# Mutating a nanobody against an EthD domain-containing protein

The target is an EthD domain-containing protein from an unclassified Arthrobacter.

Target sequence: MPTSIYFVQTNAVGGEDEEFNHWYDNVHLPEILQIPGFVAAQRFEFDAEATTAPAPDYRYVAVYEVEGSGAEAAAALRRAIPLLQMSETLDASRSLVLYKAITDRIVAP

Starting nanobody, numbered sequentially along the chain: QVQLVESGGGLVQAGGSLRLSCAASGSLASYEAVGWYRQAPGKQRELVAAITSDGYILYADSVKGRFTLSRDNAKNTVYLQMNSLKPEDTAVYYCNVRKGKDYWGQGTQVTVSS

Structure prediction before any mutation:
């Protein structure tokens, strides 16, 4: 069970979504999961067809599950950044926030 | 503007060892990161082992306990000691340094036979 999540909101540089998603899915996620404390990841895209909500500032979300100390995972991520293969298709406007779990995972019957 | 020369690859039987070397044209201490990545046919290039300028080392889970990254600053050379080699370690191994952007060597083939 995760103790925290990293909630990461991103966009692709305009017109680069295909290359951005390829890099994110095949290079970036696997590399992040090598960092101590990061145990699982899933990516999401804004579903314009499923909602009447206005388009958000960020089209893509990555959720990383963290086990153990969130502070130690955050420090490990910060130190590991120079080791990550980054893509020029990742837009500079992004948000990276650590949230700690305040409940157990609750599953529908 | 940065030149990297890998050596030490080859054919080895499973359970064997190899030591890869990468000679850099510039000072290792000037790089943000130095390390090794590998690419098997049909797969993406993946991290094997790398070290930051401040000494943080990250190993891929698949190689922890078997591979050891080291540096010789006097020779501007980084090494990868690969022990207990497995067929799945077969790949082209690339030396990498980061200084503003990534620089890559030409690669050295490692082939592990079963």
């Amino acid at each position: 069970m995760p103790t925290s999540i990293y909630f990461v909101q991103t966009n692709a540089v305009g017109g680069e979504d295909e290359e951005f998603n390829h890099w994110y899915d095949n290079v970036h996620l696997p590399e992040i999961l090598q960092i101590p404390g990061f145990v699982a990841a899933q990516r999401f895209e804004f579903d314009a067809e499923a909602t009447t909500a206005p388009a958000p500032d960020y089209r893509y979300v990555a959720v990383y599950e963290v086990e153990g100390s969130g502070a130690e995972a955050a420090a490990a991520l910060r130190r590991a950044i120079p080791l990550l293969q980054m893509s020029e298709t990742l837009d500079a406007s992004r948000s990276l926030v650590l949230y700690k779990a305040i409940t157990d995972r609750i599953v529908a019957p | 503007q940065v030149q990297l020369v890998e050596s030490g690859g080859g054919l080895v039987q499973a359970g064997g060892s190899l030591r890869l070397s990468c000679a850099a044209s510039g000072s290792l201490a000037s790089y943000e990161a130095v390390g090794w990545y590998r690419q098997a046919p049909g797969k993406q290039r993946e991290l094997v082992a790398a070290i930051t300028s401040d000494g943080y080392i990250l190993y891929a889970d698949s190689v922890k306990g078997r591979f050891t990254l080291s540096r010789d600053n006097a020779k501007n050379t980084v090494y990868l000691q690969m022990n207990s080699l497995k067929p799945e370690d077969t790949a082209v191994y690339y030396c990498n340094v980061r200084k503003g952007k990534d620089y890559w060597g030409q690669g050295t083939q490692v082939t592990v036979s079963s």

Every structure and effect described here is a computed prediction that no experiment has verified.

## Round 1: A33F

The likely effect of A33F is much weaker predicted binding. In the parent sequence, A33 of the binder's CDR1 rests against the target's P82. The model cannot place the mutant with confidence, so the cause is an inference: a phenyl ring may be too big for a spot that suits a methyl group.

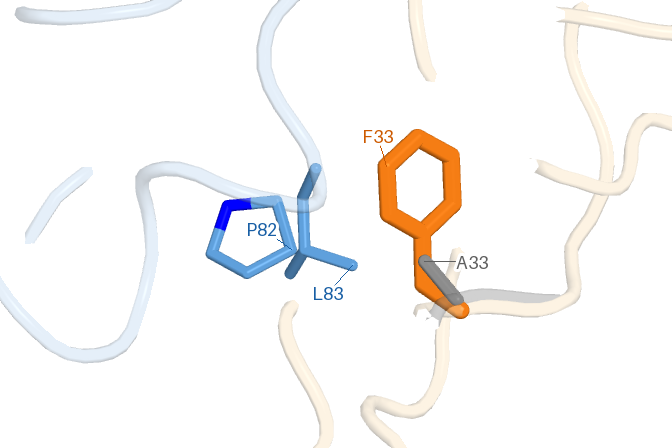
A33F laid onto the parent's pose near P82 and L83, with the old side chain gray, the new one orange and target residues blue. Only one of the repeated predictions is pictured each time, with dashes for its possible hydrogen bonds; only those that persist from model to model count as bonds in the text.

## Round 2: A50D + D54E

With A50D + D54E, the binder is predicted to hold the target far less firmly, and no reliable pose emerges. Both sites are in CDR2, where A50 touches the target's L83 and D54 forms a salt bridge with its R79. Putting a charge against leucine could be costly, as could lengthening the bridging side chain. The parent sequence stays.

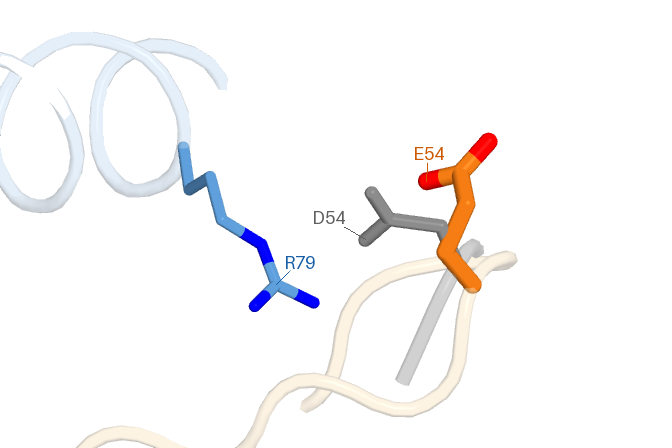
D54E laid onto the parent's pose beside the target's R79.

## Round 3: Y56W

Looking at Y56W, the predicted binding verdict is neutral. The CDR2 tyrosine lies against the target's R79 and A80, and the larger tryptophan also reaches P36 and L83. Meanwhile, the binder's T52 loses touch with the target's P82, which may offset the gain. Tyrosine remains in the parent sequence.

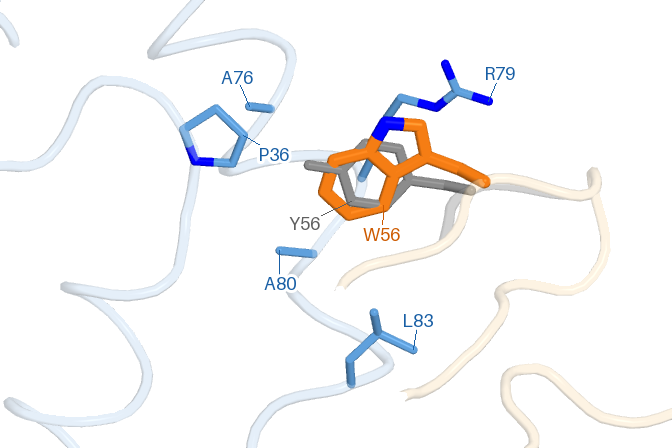
Y56W with the target's P36, A76, R79, A80 and L83.

## Round 4: T52V + Y56I + L58Y

My guess, from the prediction, is that T52V + Y56I + L58Y greatly weakens binding. These CDR2 residues cover much of the site: T52 meets the target's P82 and L83, Y56 its R79 and A80, and L58 its Q34, I35 and L83. With the pose uncertain and three shapes altered together, no single mutation can be blamed. None is kept.

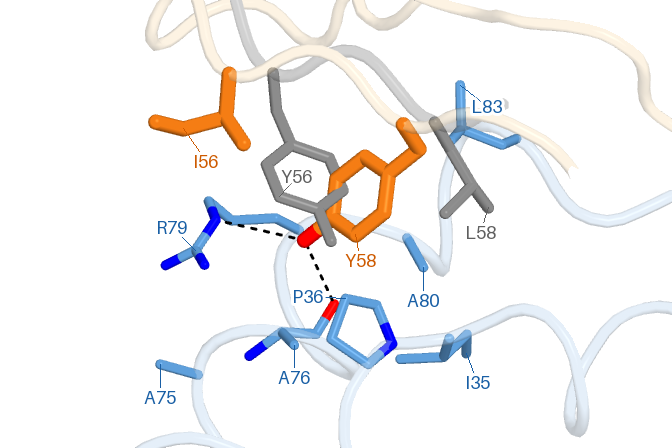
L58Y and Y56I among target residues including I35, P36, R79, A80 and L83.

## Round 5: Y56N

Put simply, Y56N is expected to make this binder stick much less tightly. The mutant has no dependable pose, but this is a single change. A short, polar asparagine probably cannot replace the broad ring that covers the target's A80 and the side of R79. Y56 stays.

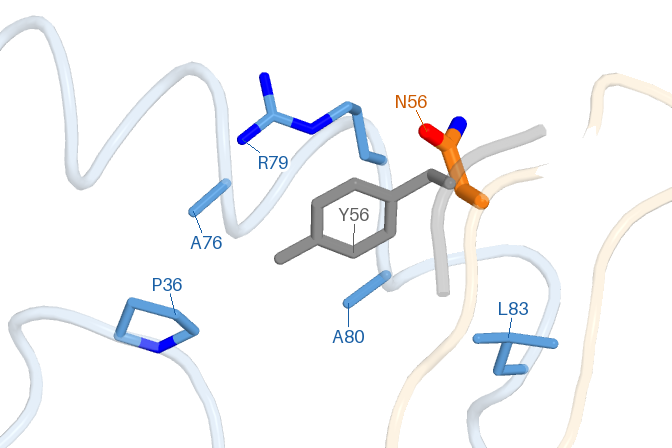
Y56N near the target's P36, A76, R79, A80 and L83.

## Round 6: E32Y + Y56T + Y59D

The likely effect of E32Y + Y56T + Y59D is a steep drop in predicted binding, with no clear docking position. The binder's E32, in CDR1, only grazes the target's P82, and Y59, in CDR2, only brushes its Q34. Losing the ring at 56 is the natural suspect after round 5, though the other mutations may contribute. All three are dropped.

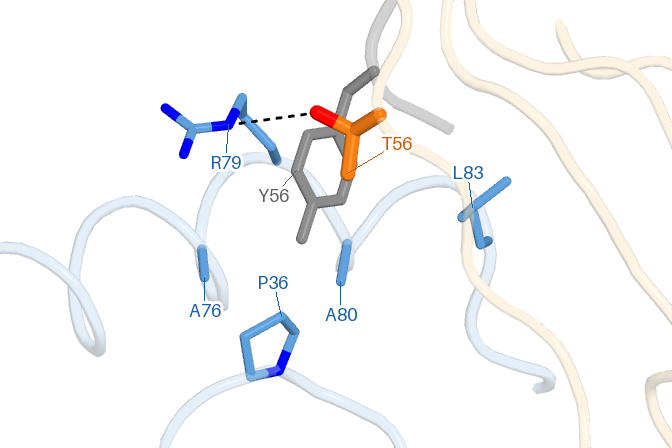
Y56T near the target's P36, A76, R79, A80 and L83.

## Round 7: A33F + Y56L + R98K

With A33F + Y56L + R98K, the modelled binder holds on far less firmly and cannot be placed reliably. In the parent sequence, R98 of CDR3 leans on the target's P82 and hydrogen-bonds to the backbone of I81, P82 and L84. A33F was already damaging alone, so this rejected variant says little about leucine at 56 or lysine at 98.

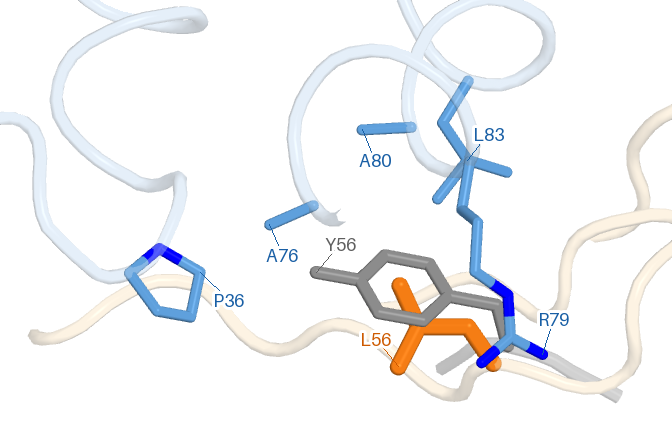
Y56L laid onto the parent's pose near the target's P36, A76, R79, A80 and L83.

## Round 8: D54Y + Y56W

Looking at D54Y + Y56W, the computed verdict is strongly unfavorable, and the pose is in doubt. Y56W alone was neutral in this parent sequence, which points to D54Y or to the pairing. Tyrosine cannot keep the salt bridge to the target's R79, and two large rings may crowd CDR2. Neither is carried forward.

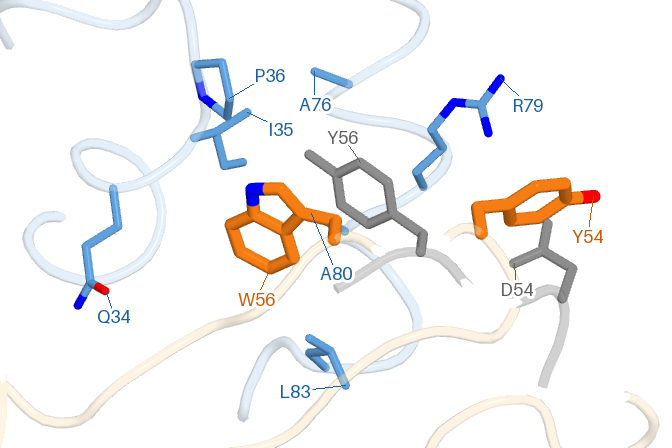
Y56W and D54Y with target residues including P36, R79, A80 and L83.

## Round 9: L58H + Y59R + R98Y

Going by the model, my guess is that L58H + Y59R + R98Y sharply weakens binding. Histidine brings polarity where L58 meets the target's I35 and L83, arginine adds charge near its Q34, and tyrosine replaces the flexible side chain bonded to the backbone around its P82. Without a trustworthy pose, these possible costs cannot be separated. The parent sequence stands.

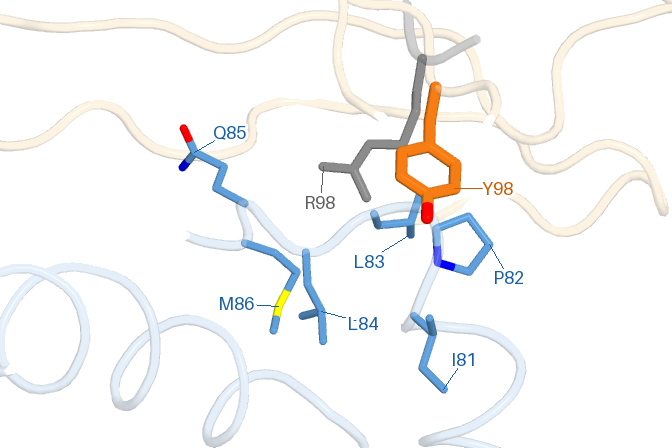
R98Y beside the target's stretch from I81 to M86.

## Round 10: E32M + Y56Q

Put simply, E32M + Y56Q should make this binder stick far less tightly, according to a prediction that settles on no firm pose. E32 has little contact to lose. Glutamine at 56, like asparagine, offers an amide in place of a ring over the target's R79 and A80, making it the likelier culprit. Both are discarded.

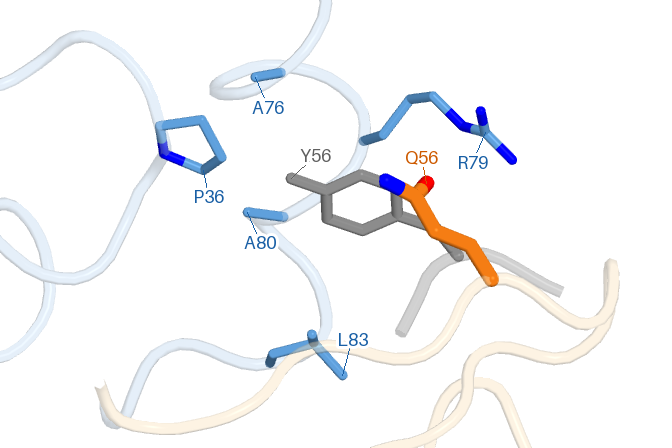
Y56Q laid onto the parent's pose near the target's P36, A76, R79, A80 and L83.

## Round 11: R98L

The likely effect of R98L is that predicted binding gets stronger. Leucine gives up the arginine's hydrogen bonds to the target backbone but stays against P82, and the binder's framework residue L47 gains contact with the target's E31. Perhaps those bonds did little to repay the cost of pulling a charged group out of water, while leucine suits the nonpolar proline ring. R98L joins the parent sequence.

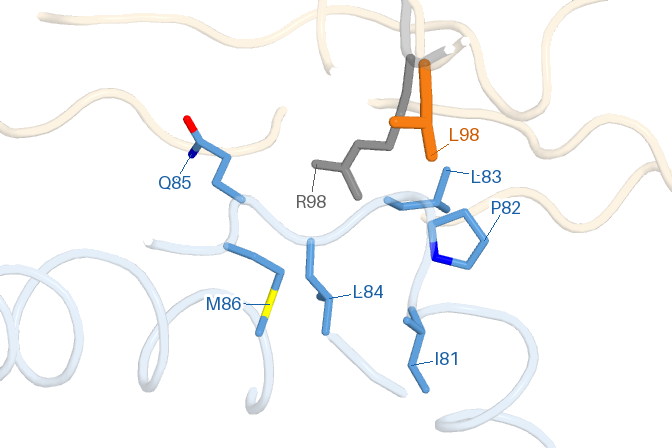
R98L beside the target's stretch from I81 to M86.

## Round 12: I51A + T52N

With I51A + T52N, the binder is predicted to hold the target more firmly. Position 51 of CDR2 only skims the target's L83, before and after. At 52, threonine's contacts with P82 and L83 give way to a hydrogen bond from asparagine to the backbone of the target's R79.

Nearby, the binder's Y56 reaches L83, its L58 shifts from L83 toward Q34, and its D54 loses the salt bridge to R79. The new hydrogen bond may help, but neither mutation is tested alone. Both enter the parent sequence.

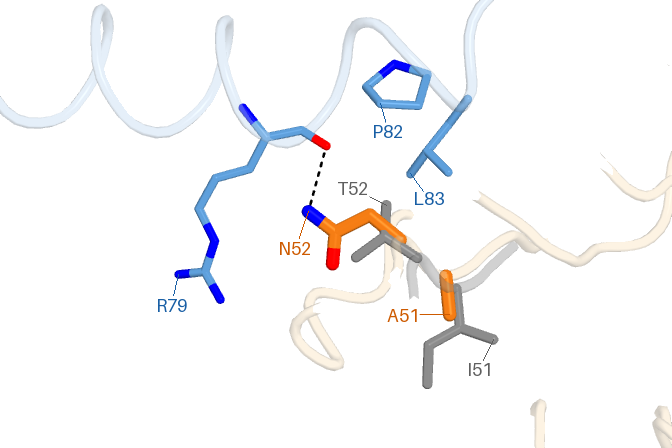
T52N and I51A with the target's R79, P82 and L83.

## Round 13: Y56W

Looking at Y56W in this new parent sequence, the predicted verdict is strongly unfavorable, with no convincing pose. The same mutation was neutral in round 3. Tyrosine now touches the target's L83 as well as R79 and A80, but the contacts do not explain why tryptophan fares so differently. Y56 is retained.

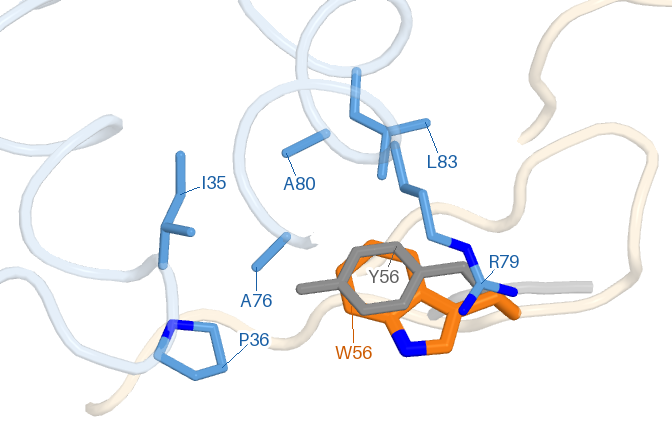
Y56W laid onto the parent's pose among target residues including P36, R79, A80 and L83.

## Round 14: L98K

My guess is that L98K leaves predicted binding about unchanged. Both side chains rest on the target's P82, and lysine's hydrocarbon stem can plausibly do the same job as leucine. The parent sequence keeps L98.

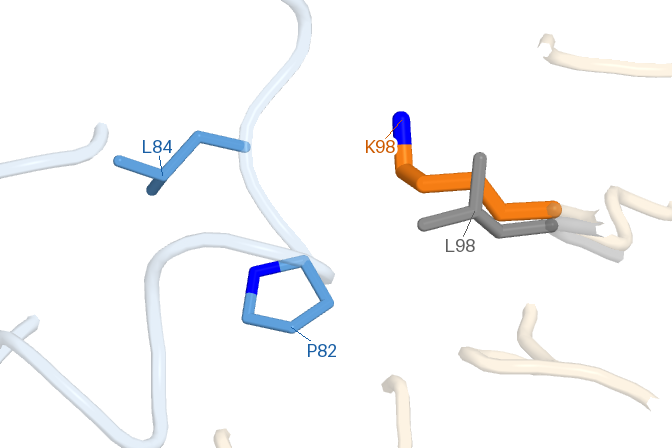
L98K with the target's P82 and L84.

## Round 15: Y56W + L98K + D102A

Put simply, Y56W + L98K + D102A is predicted to make this binder stick more tightly. Tryptophan keeps the tyrosine's contacts with the target's R79, A80 and L83 and extends to P36 and A76, a largely nonpolar patch that suits a wide ring. K98 still lies against the target's P82 and now hydrogen-bonds to its backbone. Position 102, in CDR3, has no lasting target contact as either residue.

Alone, Y56W was very damaging in this parent sequence and L98K was neutral, so the gain depends on D102A or on the combination. Removing the aspartate might free the lysine or reshape CDR3, but that is speculation. All three are carried forward.

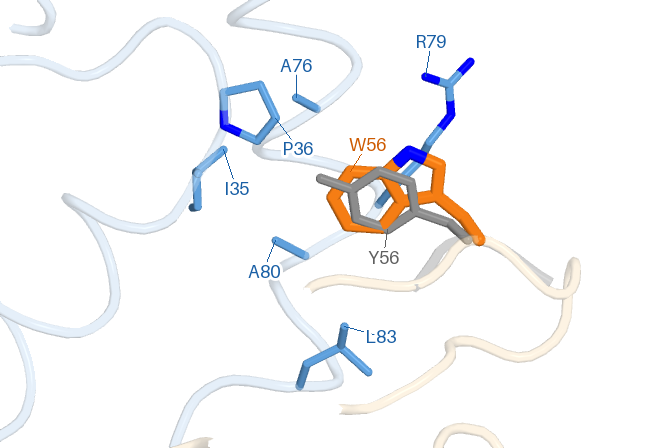
Y56W with the target's I35, P36, A76, R79, A80 and L83.

## Round 16: N52D + Y59P

The likely effect of N52D + Y59P is weaker predicted binding. D52 trades the hydrogen bond to the backbone of the target's R79 for a salt bridge with that residue, and the binder's D54 bridges to it again too. However, W56 loses the target's P36 and A76.

Position 59 still only brushes the target's Q34, though proline could distort the binder's backbone. Whichever mutation is responsible, the added salt bridges do not make up the loss, and neither is kept.

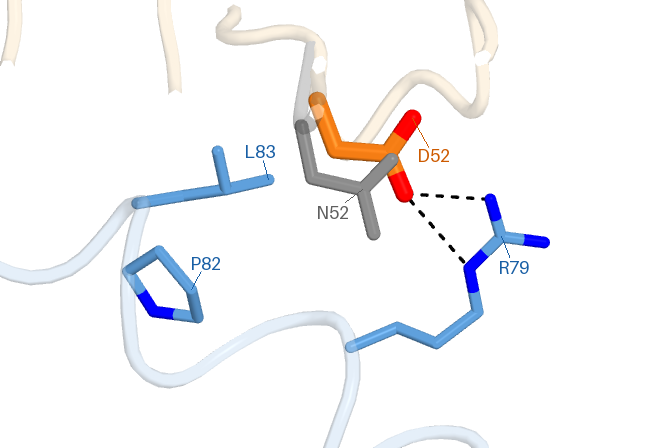
N52D with the target's R79, P82 and L83.

## Round 17: N52M

With N52M, the binder is expected to hold the target much less firmly. Methionine touches the target's P82 and L83, and D54 regains its salt bridge, but the hydrogen bond to R79's backbone is gone. The binder's A33 and K98 also stop pressing against P82, and W56 leaves P36. The longer side chain seems to displace its neighbors, so N52 stays.

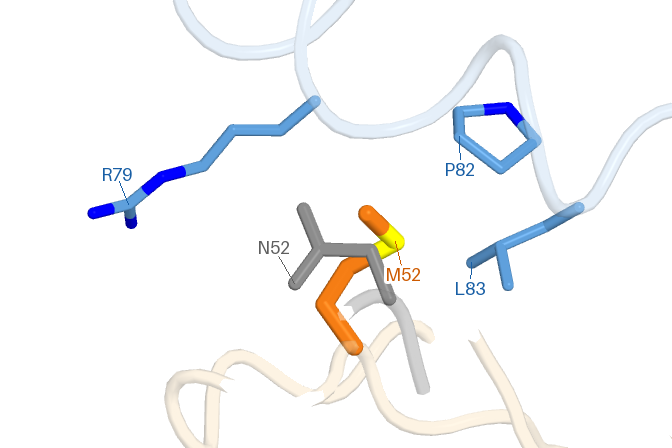
N52M with the target's R79, P82 and L83.

## Round 18: E32D + W56R + Y59F

Looking at E32D + W56R + Y59F, the modelled verdict is strongly unfavorable, and the pose is unresolved. The changes at 32 and 59 are conservative and sit at the fringe of the interface. W56R removes the broad ring and brings a positive charge near the target's R79, making it the likeliest cause, though it is not isolated. The parent sequence is unchanged.

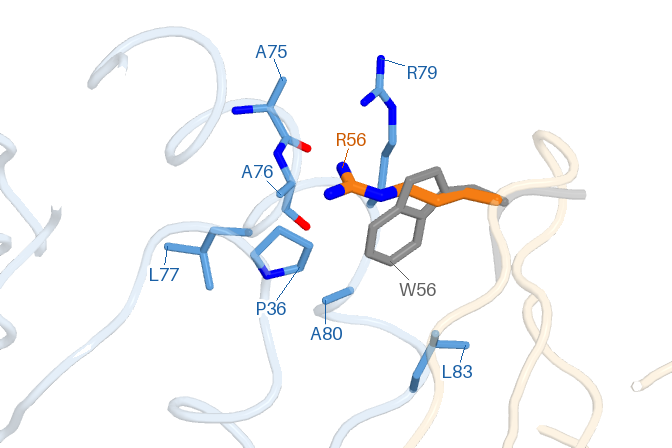
W56R laid onto the parent's pose among target residues including P36, A76, R79, A80 and L83.

## What this target wants

The best design comes from round 15 and differs from the start by I51A + T52N + Y56W + R98K + D102A. It is predicted to bind far better than the starting nanobody, with a confidently modelled interface.

Final sequence: QVQLVESGGGLVQAGGSLRLSCAASGSLASYEAVGWYRQAPGKQRELVAAANSDGWILYADSVKGRFTLSRDNAKNTVYLQMNSLKPEDTAVYYCNVKKGKAYWGQGTQVTVSS

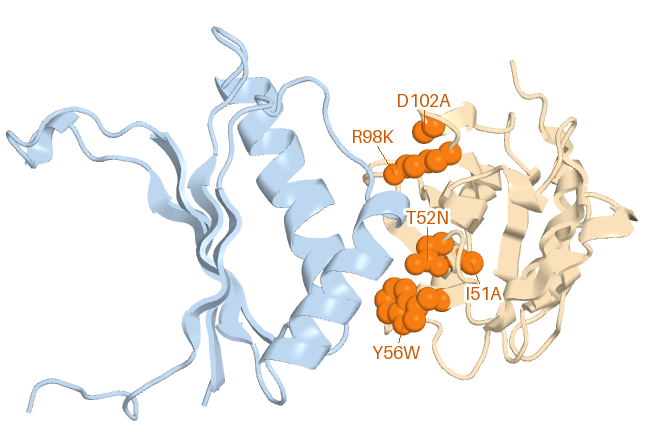
The whole final complex, with the target pale blue, the binder pale orange and side chains that differ from the start as orange spheres.

The predictions favor a close fit around the target's helical stretch from A76 to L83. Binder position 56 wants an aromatic ring: tyrosine serves, while tryptophan covers more but improves the design only alongside L98K + D102A. Position 52 does best with a compact asparagine bonded to R79's backbone. Against the target's P82, the predictions favor a small alanine at 33 and leucine or lysine at 98.

The binder's A50 and L58 supply nonpolar contact with the target's L83 and I35, respectively. The framework contributes too, although it is never mutated here. Y37 hydrogen-bonds to the backbone of the target's L83, Q44 to its H22, R45 to its Q85 and D61 to its Q34, while L47 lies against its E31 and L83 and W104 against its Q85.

The predictions argue against a bulky ring at 33, methionine at 52 and giving up the ring at 56. They offer little reason to chase salt bridges to the target's R79, since the best design has none and both variants that restore them fare worse. Above all, they favor judging each mutation in its current parent sequence, because the same substitution can be neutral, harmful or part of a gain.